Mutating a nanobody against a DUF1850 domain-containing protein

The starting design was a nanobody of 118 residues that sat against a DUF1850 domain-containing protein, using all three CDR loops and part of its framework. Every structure and every change in binding described here came from computation, and none was measured.

The target sequence: MALEAAYRSGGGLSLCLASAGVVKTLSIAAFTLVWTHSVEKTDWQEDWRISPDGLELVQARVKGSGAGMEPPPDARLVDGWFQWQPRRAPMPELLLGNSGAAGEWRLCSDGNCRTLSEIFGHPIGVGVIKMSACELR

The starting nanobody: QWQLVESGGGLVQAGGSLRLSCTASGFTFSISLMGWYRQTAGNEREWVAFIADGGATGYADSVKGRFTISRDNAKNTVYLQMNSLKPEDTAVYYCAASAPGGHILDHWGQGTPVTVSS

The predicted pose of the binder on its target:
Amino acid sequence: MALEAAYRSGGGLSLCLASAGVVKTLSIAAFTLVWTHSVEKTDWQEDWRISPDGLELVQARVKGSGAGMEPPPDARLVDGWFQWQPRRAPMPELLLGNSGAAGEWRLCSDGNCRTLSEIFGHPIGVGVIKMSACELR
Amino acid sequence: QWQLVESGGGLVQAGGSLRLSCTASGFTFSISLMGWYRQTAGNEREWVAFIADGGATGYADSVKGRFTISRDNAKNTVYLQMNSLKPEDTAVYYCAASAPGGHILDHWGQGTPVTVSS
């Protein structure tokens, strides 16, 4: 699977996060999603780009290997991380499940990492967080 | 080899109910995100519901309050209870799974057709 043609950073595009009817908008063009898998306790990171066609997963990495989290055959080992380019079409939205069982999802942009609770300004309960590319904030 | 096999579809009158099942094999079901999508002819698949490995659920606005997703990890099975069905719910329903440990629903079953007549 080949990556879509590169998009320029779109002026006016933002990342929207929605949880329990509350929406937060971040004026960013890219972010890294960071989490630890709640059952296998393996660390994950994903680099995302925001484009007019949606959210594009640019690169994924996992620290070490677990029975359920096998990196693809083309993954490379770099500084203890298995890294690969997933080569997916942009997604109109990304759904994150928050179970409350393990460490909270973190979002990093421009050298600043925050938990989803920090971004929303209150603890995030059990449920779904929706992420999408959005305009006008 | 990953396999997702849906069942329980069929013809039902508006206002009726159906229970869809999806049995998984060939991967570690208990740590996978599971969900349901649906598709009408000529359209892209539409997300319906998901259930996380820890049990958290989410629903599309069009089905919220009428559909309930659940899972039985001992049977490697995810369910979609569909109540108060409307003609607009007519579609092919697809079971979906993430890779174990992942969070993107990108593995699909063959689908089970549901027709809701008025």

Residues were numbered sequentially along each chain, without an antibody scheme. In CDR3, the binder's H103 and I104 lay among largely aromatic and aliphatic target side chains, while its D106 formed a salt bridge with target R88. I31 in CDR1 leaned on target H37, E40 and G68, F50 in CDR2 covered target G97 and V128, and framework W47 rested on target L95. Each mutant was made from, and compared with, the best design so far, called the parent.

The first mutant, H103G, removed a side chain that lay against target W35, E46, L94 and W105 and hydrogen-bonded to E46. With H103G, the binder was predicted to grip the target far worse. It could no longer be placed reliably, probably because glycine gave up those contacts and loosened the loop.

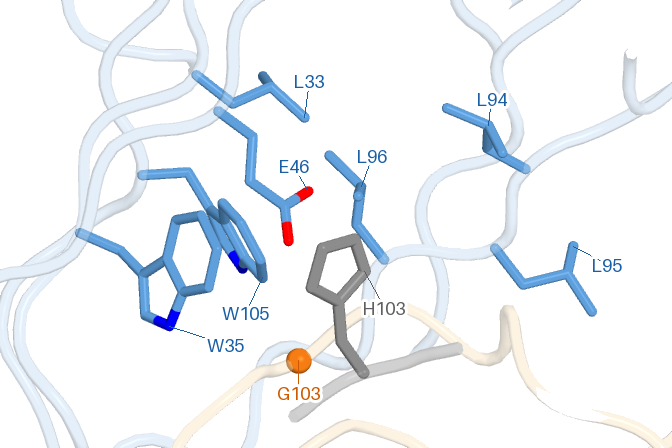
H103G near target W35, E46, L94 and W105, with the old side chain in gray, the new residue in orange and the target's residues in blue. In every panel, a dashed line is a polar contact in that particular model; only those that persist from model to model count as bonds in the text.

F50H changed the ring covering target G97 and V128. Predicted binding trailed that of the parent by a wide margin, and no dependable pose emerged. A polar imidazole was likely a poor partner for this nonpolar patch.

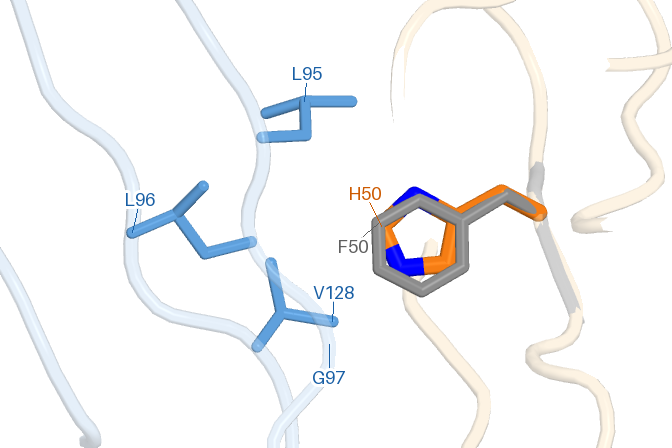
F50H laid onto the parent's pose, with target L95, L96, G97 and V128.

P100L replaced a CDR3 proline that only grazed target G68. Computed affinity declined sharply, leaving the pose uncertain. So slight a contact could hardly explain the loss, and the proline's rigidity may instead have held the loop in shape.

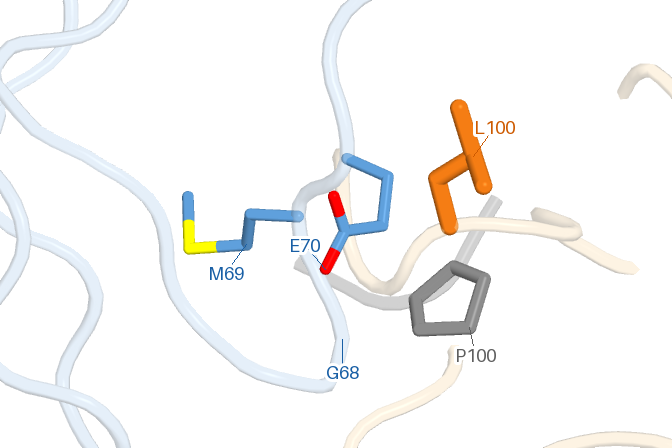
P100L laid onto the parent's pose, beside target G68, M69 and E70.

D53W put a large ring in CDR2, where aspartate had brushed target H37, S38 and V39. The predicted verdict was detrimental. This mutant also lacked a reliable pose, perhaps because tryptophan was too bulky for that edge of the site.

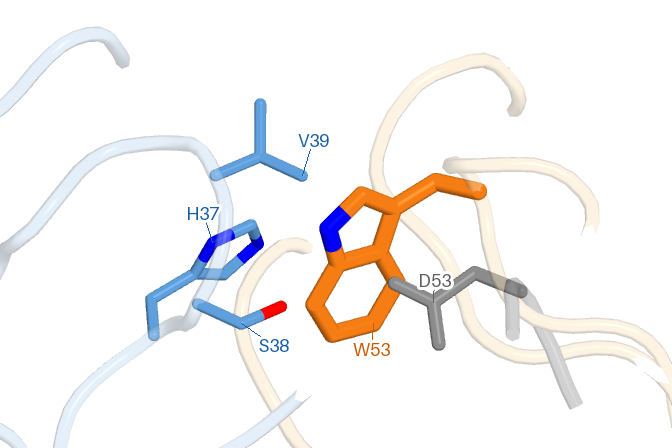
D53W beside target H37, S38 and V39.

I31R/F50L/G101Y changed all three loops. I31 had touched target H37, E40 and G68, F50 had covered G97 and V128, and the binder's G101 had only skimmed target W35, H37 and W44. Predicted affinity stood far above that of the starting design, and this mutant became the parent.

The nanobody shifted its pose. Its R31 formed a salt bridge with target E40, its L50 settled on target V126, G127 and V128, and its Y101 met target E40, G68 and M69. Elsewhere, binder L33 reached target G97, binder A52 reached target S99, and framework E44 paired with target K130. Binder H103 let go of target L94, and I104 of target R88 and M91. The new seating probably suited the surface better, although this mutant alone could not assign credit to any one mutation.

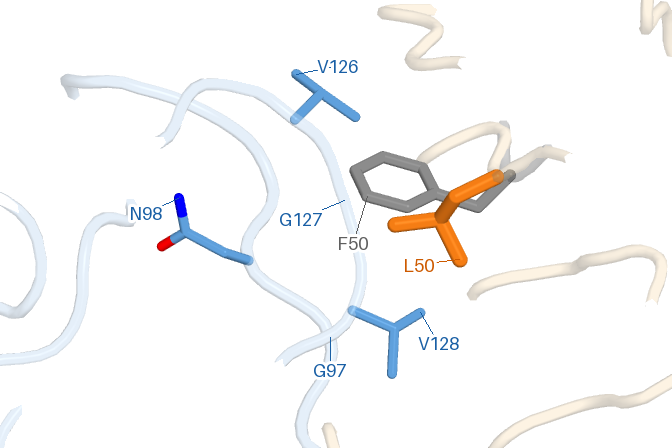
F50L with target G97, N98, V126, G127 and V128, the old binder laid onto the new pose.

G102R added a long, positive side chain at a CDR3 position that had made no lasting contact. With it, the binder was predicted to grip better, and the mutation was carried forward. R102 lay against target W35 and formed a salt bridge with E46, which apparently outweighed the nearby positive charge of target R88. The backbone of binder Y101 gained a hydrogen bond to target W35. Binder I104 moved from target W48 to L96 and W105, while binder H103 left W105.

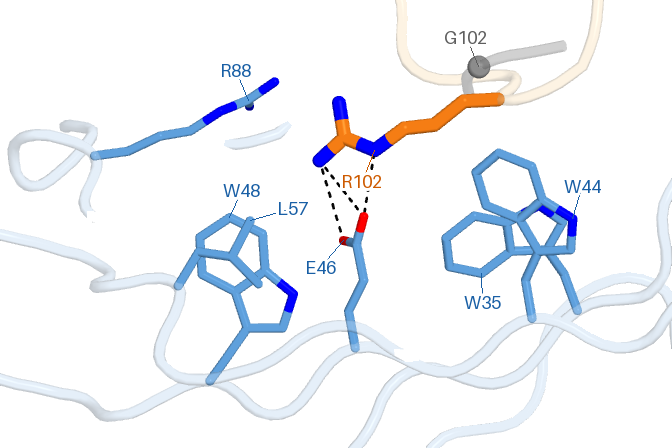
G102R among target W35, W44, E46, W48 and R88.

R31S shortened the CDR1 arginine, which in this new parent only grazed target V39. Predicted binding resembled that of the parent, which was retained. Serine made no stable contact, suggesting that the arginine was contributing little by this stage.

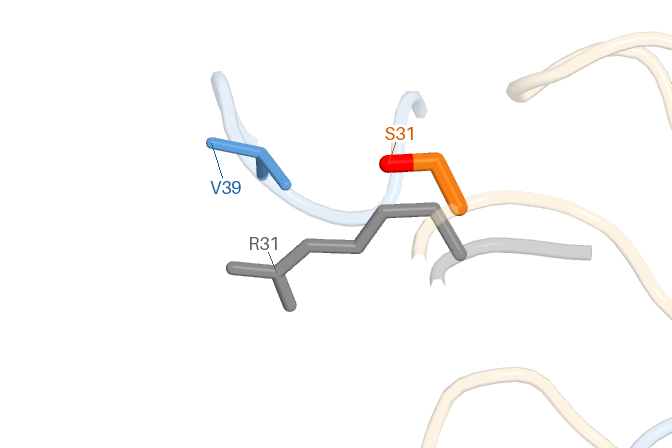
R31S beside target V39.

R31G removed that same side chain, and its light touch on target V39, altogether. Computed affinity was on par with the parent, so arginine stayed. Glycine found no lasting contact either, reinforcing the idea that this position had become peripheral.

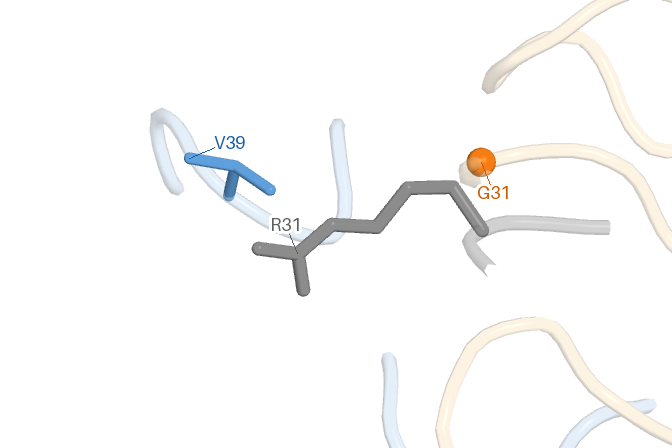
R31G beside target V39.

Y101T/R102W/I104L reworked CDR3. Y101 had rested on target H37, R102 had engaged target W35 and E46, and I104 had lain against target L96 and W105. The predicted verdict was strongly detrimental. T101 hydrogen-bonded to the backbone of target G68, L104 touched target M91, L94 and L96, and binder H103 gained contacts, including a hydrogen bond to target E46. But W102 scarcely reached target E46 and R88. Losing the arginine's interactions was a plausible cause, though the mutations were not separated.

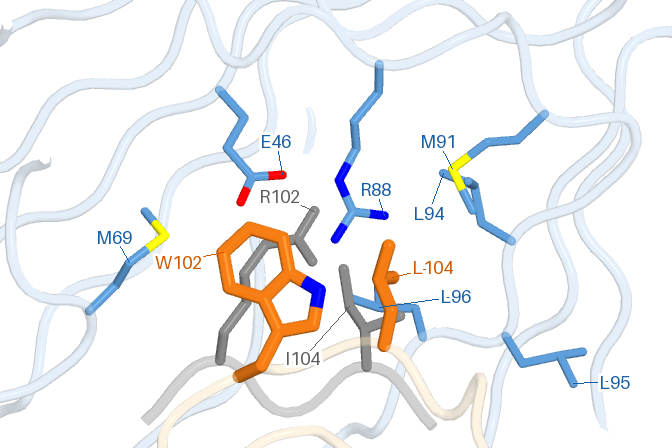
I104L and R102W with target E46, R88, M91, L94 and L96.

T57V exchanged a hydroxyl for a methyl on a CDR2 residue that lightly touched target V126. Predicted affinity stood level with that of the parent, and the mutation was not kept. Valine touched V126 just as lightly, and binder Y101 picked up target A67. Position 57 was probably too exposed for added hydrophobicity to matter.

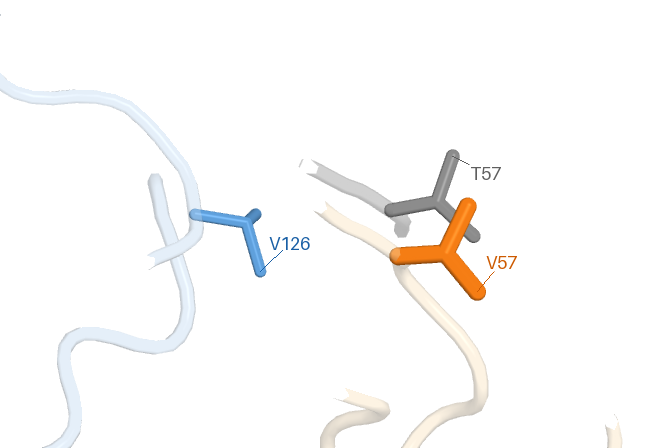
T57V beside target V126.

G58F/Y101Q/H103W altered a CDR2 glycine that skimmed target V126, the tyrosine on target H37, and the histidine whose backbone now hydrogen-bonded to that of target G97. This binder was predicted to grip far worse. Without a trustworthy pose, contacts offered no explanation, though the large new rings may have crowded the interface.

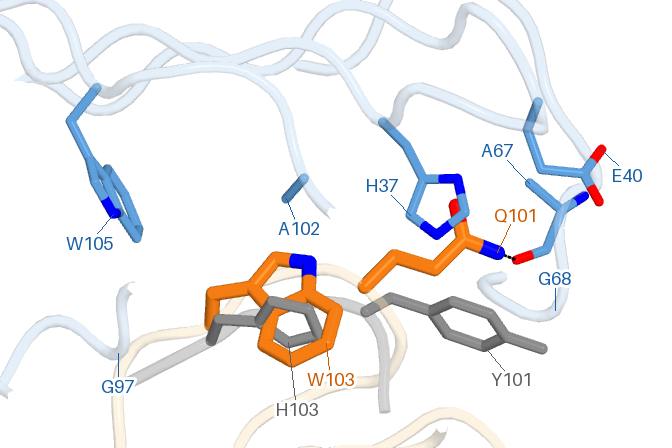
Y101Q and H103W with target H37, E40, G68, G97 and W105.

L50F restored the original phenylalanine where leucine lay on target V126, G127 and V128. Predicted binding fell far behind that of the parent. The ring touched target N98, S99, G127 and V128, and binder H103 and D106 gained contacts. However, binder A52 lost target S99, binder L105 lost target V128, and the Y101 backbone lost its bond to target W35. The larger ring seemed to disturb the seating, which suggested that F50L had mattered in the earlier triple mutant.

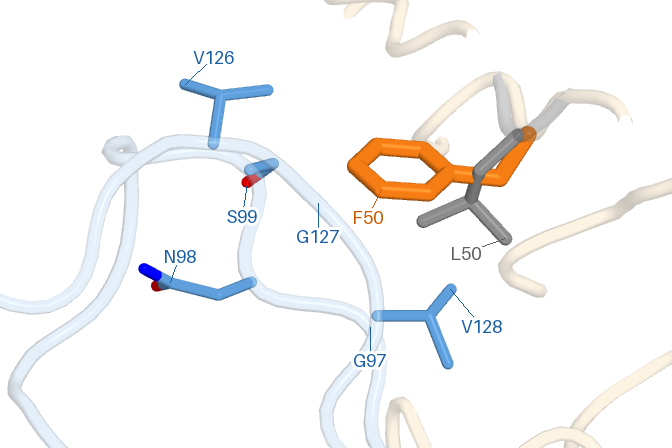
L50F with target N98, S99, V126, G127 and V128, the old binder laid onto the new pose.

R31K/I104N/L105F changed the arginine near target V39, the isoleucine on target L96 and W105, and a leucine that touched target V128 and shared a backbone hydrogen bond with L95. Computed affinity declined steeply. K31 formed a salt bridge with target E40, and F105 kept the leucine's contacts, while N104 moved to target L94 and bonded to the L95 backbone. Among other rearrangements, binder L50 lost target V128 and A52 lost target S99. A polar amide in a hydrophobic spot may have been costly, as may the extra bulk at 105.

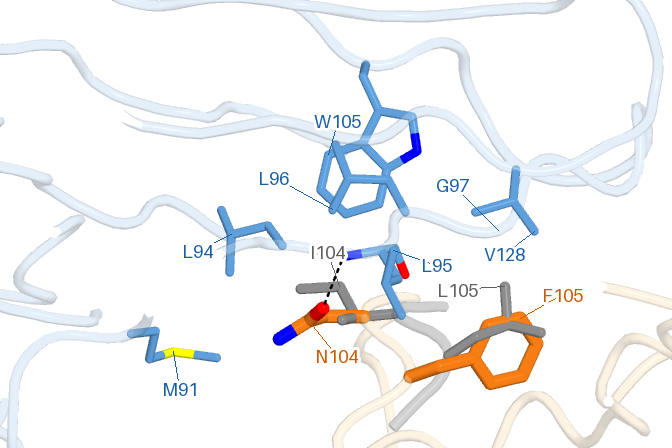
I104N and L105F with target L94, L95, L96, W105 and V128.

L33R/A56T/R102L replaced the leucine on target G97, an alanine just reaching target S99 and V126, and the arginine paired with target E46. The computed verdict was heavily detrimental, and no convincing pose was found. Burying a charge at 33 or removing one at 102 could each have contributed.

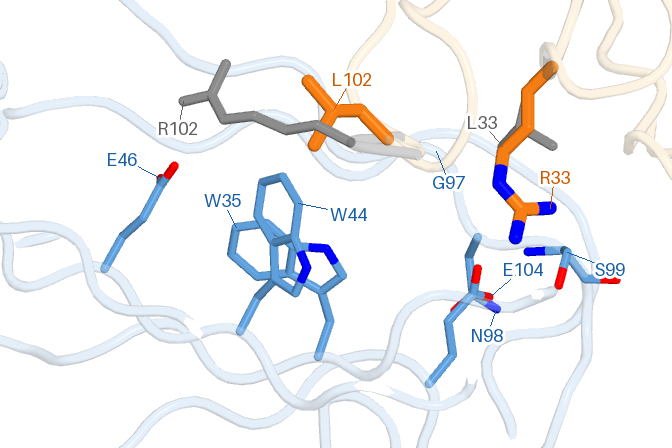
R102L and L33R laid onto the parent's pose, with target W35, E46, G97 and S99.

R102I changed only the arginine that engaged target W35 and E46. Predicted affinity stood far below that of the parent. Isoleucine touched target W44 instead, binder Y101 lost its backbone bond to target W35, and I104 left target L96 and W105. New contacts, including a salt bridge from binder R31 to target E40, did not compensate. Since glycine had been workable here, the branched side chain probably disturbed the loop besides giving up the charge.

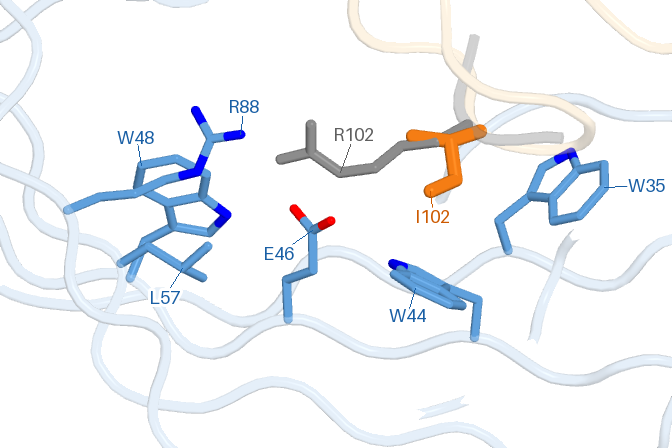
R102I among target W35, W44, E46, W48 and R88.

H103W/I104G/L105A altered the CDR3 stretch that bonded to the backbone of target G97 and L95 and leaned on target L96, W105 and V128. With these mutations, the modelled grip was far worse. The pose shifted: W103 lay on target L95, G104 hardly reached target M91, and A105 had no stable partner. Framework E44 left target K130 and approached the like-charged E93, framework W108 lost target L95, and Y101 lost its bond to target W35. Stripping away the aliphatic side chains while enlarging their neighbor likely unseated the loop.

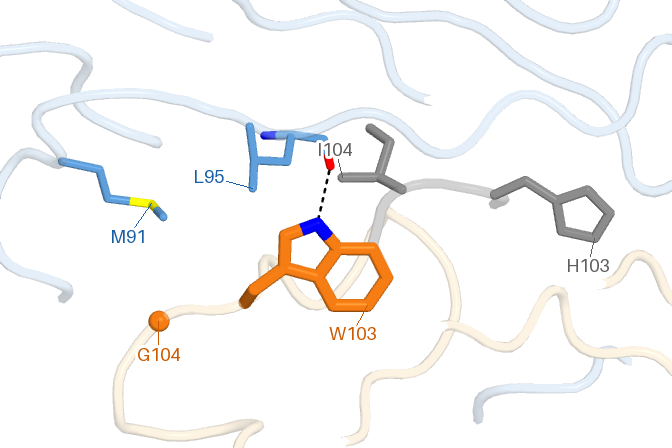
H103W and I104G with target M91 and L95, the old binder laid onto the new pose.

Y101S removed the ring that rested on target H37, at a residue whose backbone bonded to target W35. Predicted binding resembled that of the parent, which stayed in place. Serine lost the H37 contact but kept the hydrogen bond, so the backbone seemed to matter more here than the ring.

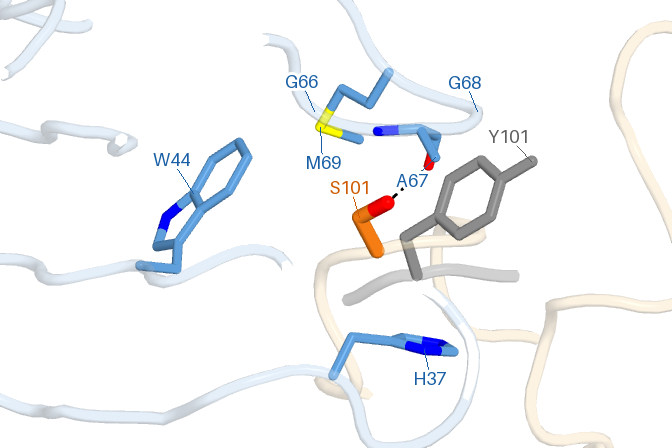
Y101S with target H37, W44, A67, G68 and M69.

The best design overall was I31R/F50L/G101Y/G102R, which had a confidently modelled interface and was predicted to bind far better than the start.

Its sequence: QWQLVESGGGLVQAGGSLRLSCTASGFTFSRSLMGWYRQTAGNEREWVALIADGGATGYADSVKGRFTISRDNAKNTVYLQMNSLKPEDTAVYYCAASAPYRHILDHWGQGTPVTVSS

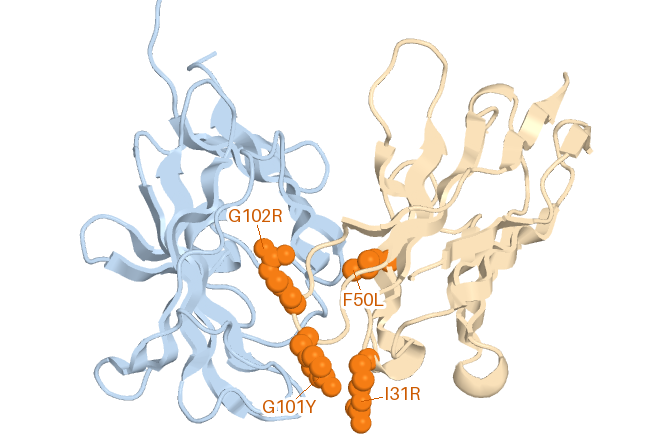
The whole final complex, with the target in pale blue, the binder in pale orange and the side chains that differ from the start as orange spheres.

What did this target want from a binder? The predictions favored a CDR3 held by its backbone, with binder residues 101, 103 and 105 hydrogen-bonded to target W35, G97 and L95, respectively. They favored arginine at 102, lying on target W35 and pairing with E46, and aliphatic side chains nearby: I104 against target L96 and W105, and L105 against target V128. At binder position 50, they preferred leucine for the surface from target V126 to V128. Binder L33 and A52 bordered this core, supported by framework Y37 and W108 on target L95, W47 on target G127 and V128, and E44 opposite target K130.

The predictions tolerated small residues at binder position 31, valine at 57 and serine at 101. They argued against an aromatic ring at 50, tryptophan at 53, leucine in place of P100, isoleucine at 102 and, in the starting pose, glycine at 103. Other hydrophobic residues at 102, tryptophan at 103 and polar or tiny residues at 104 also looked best avoided, although that evidence came only from combined mutations.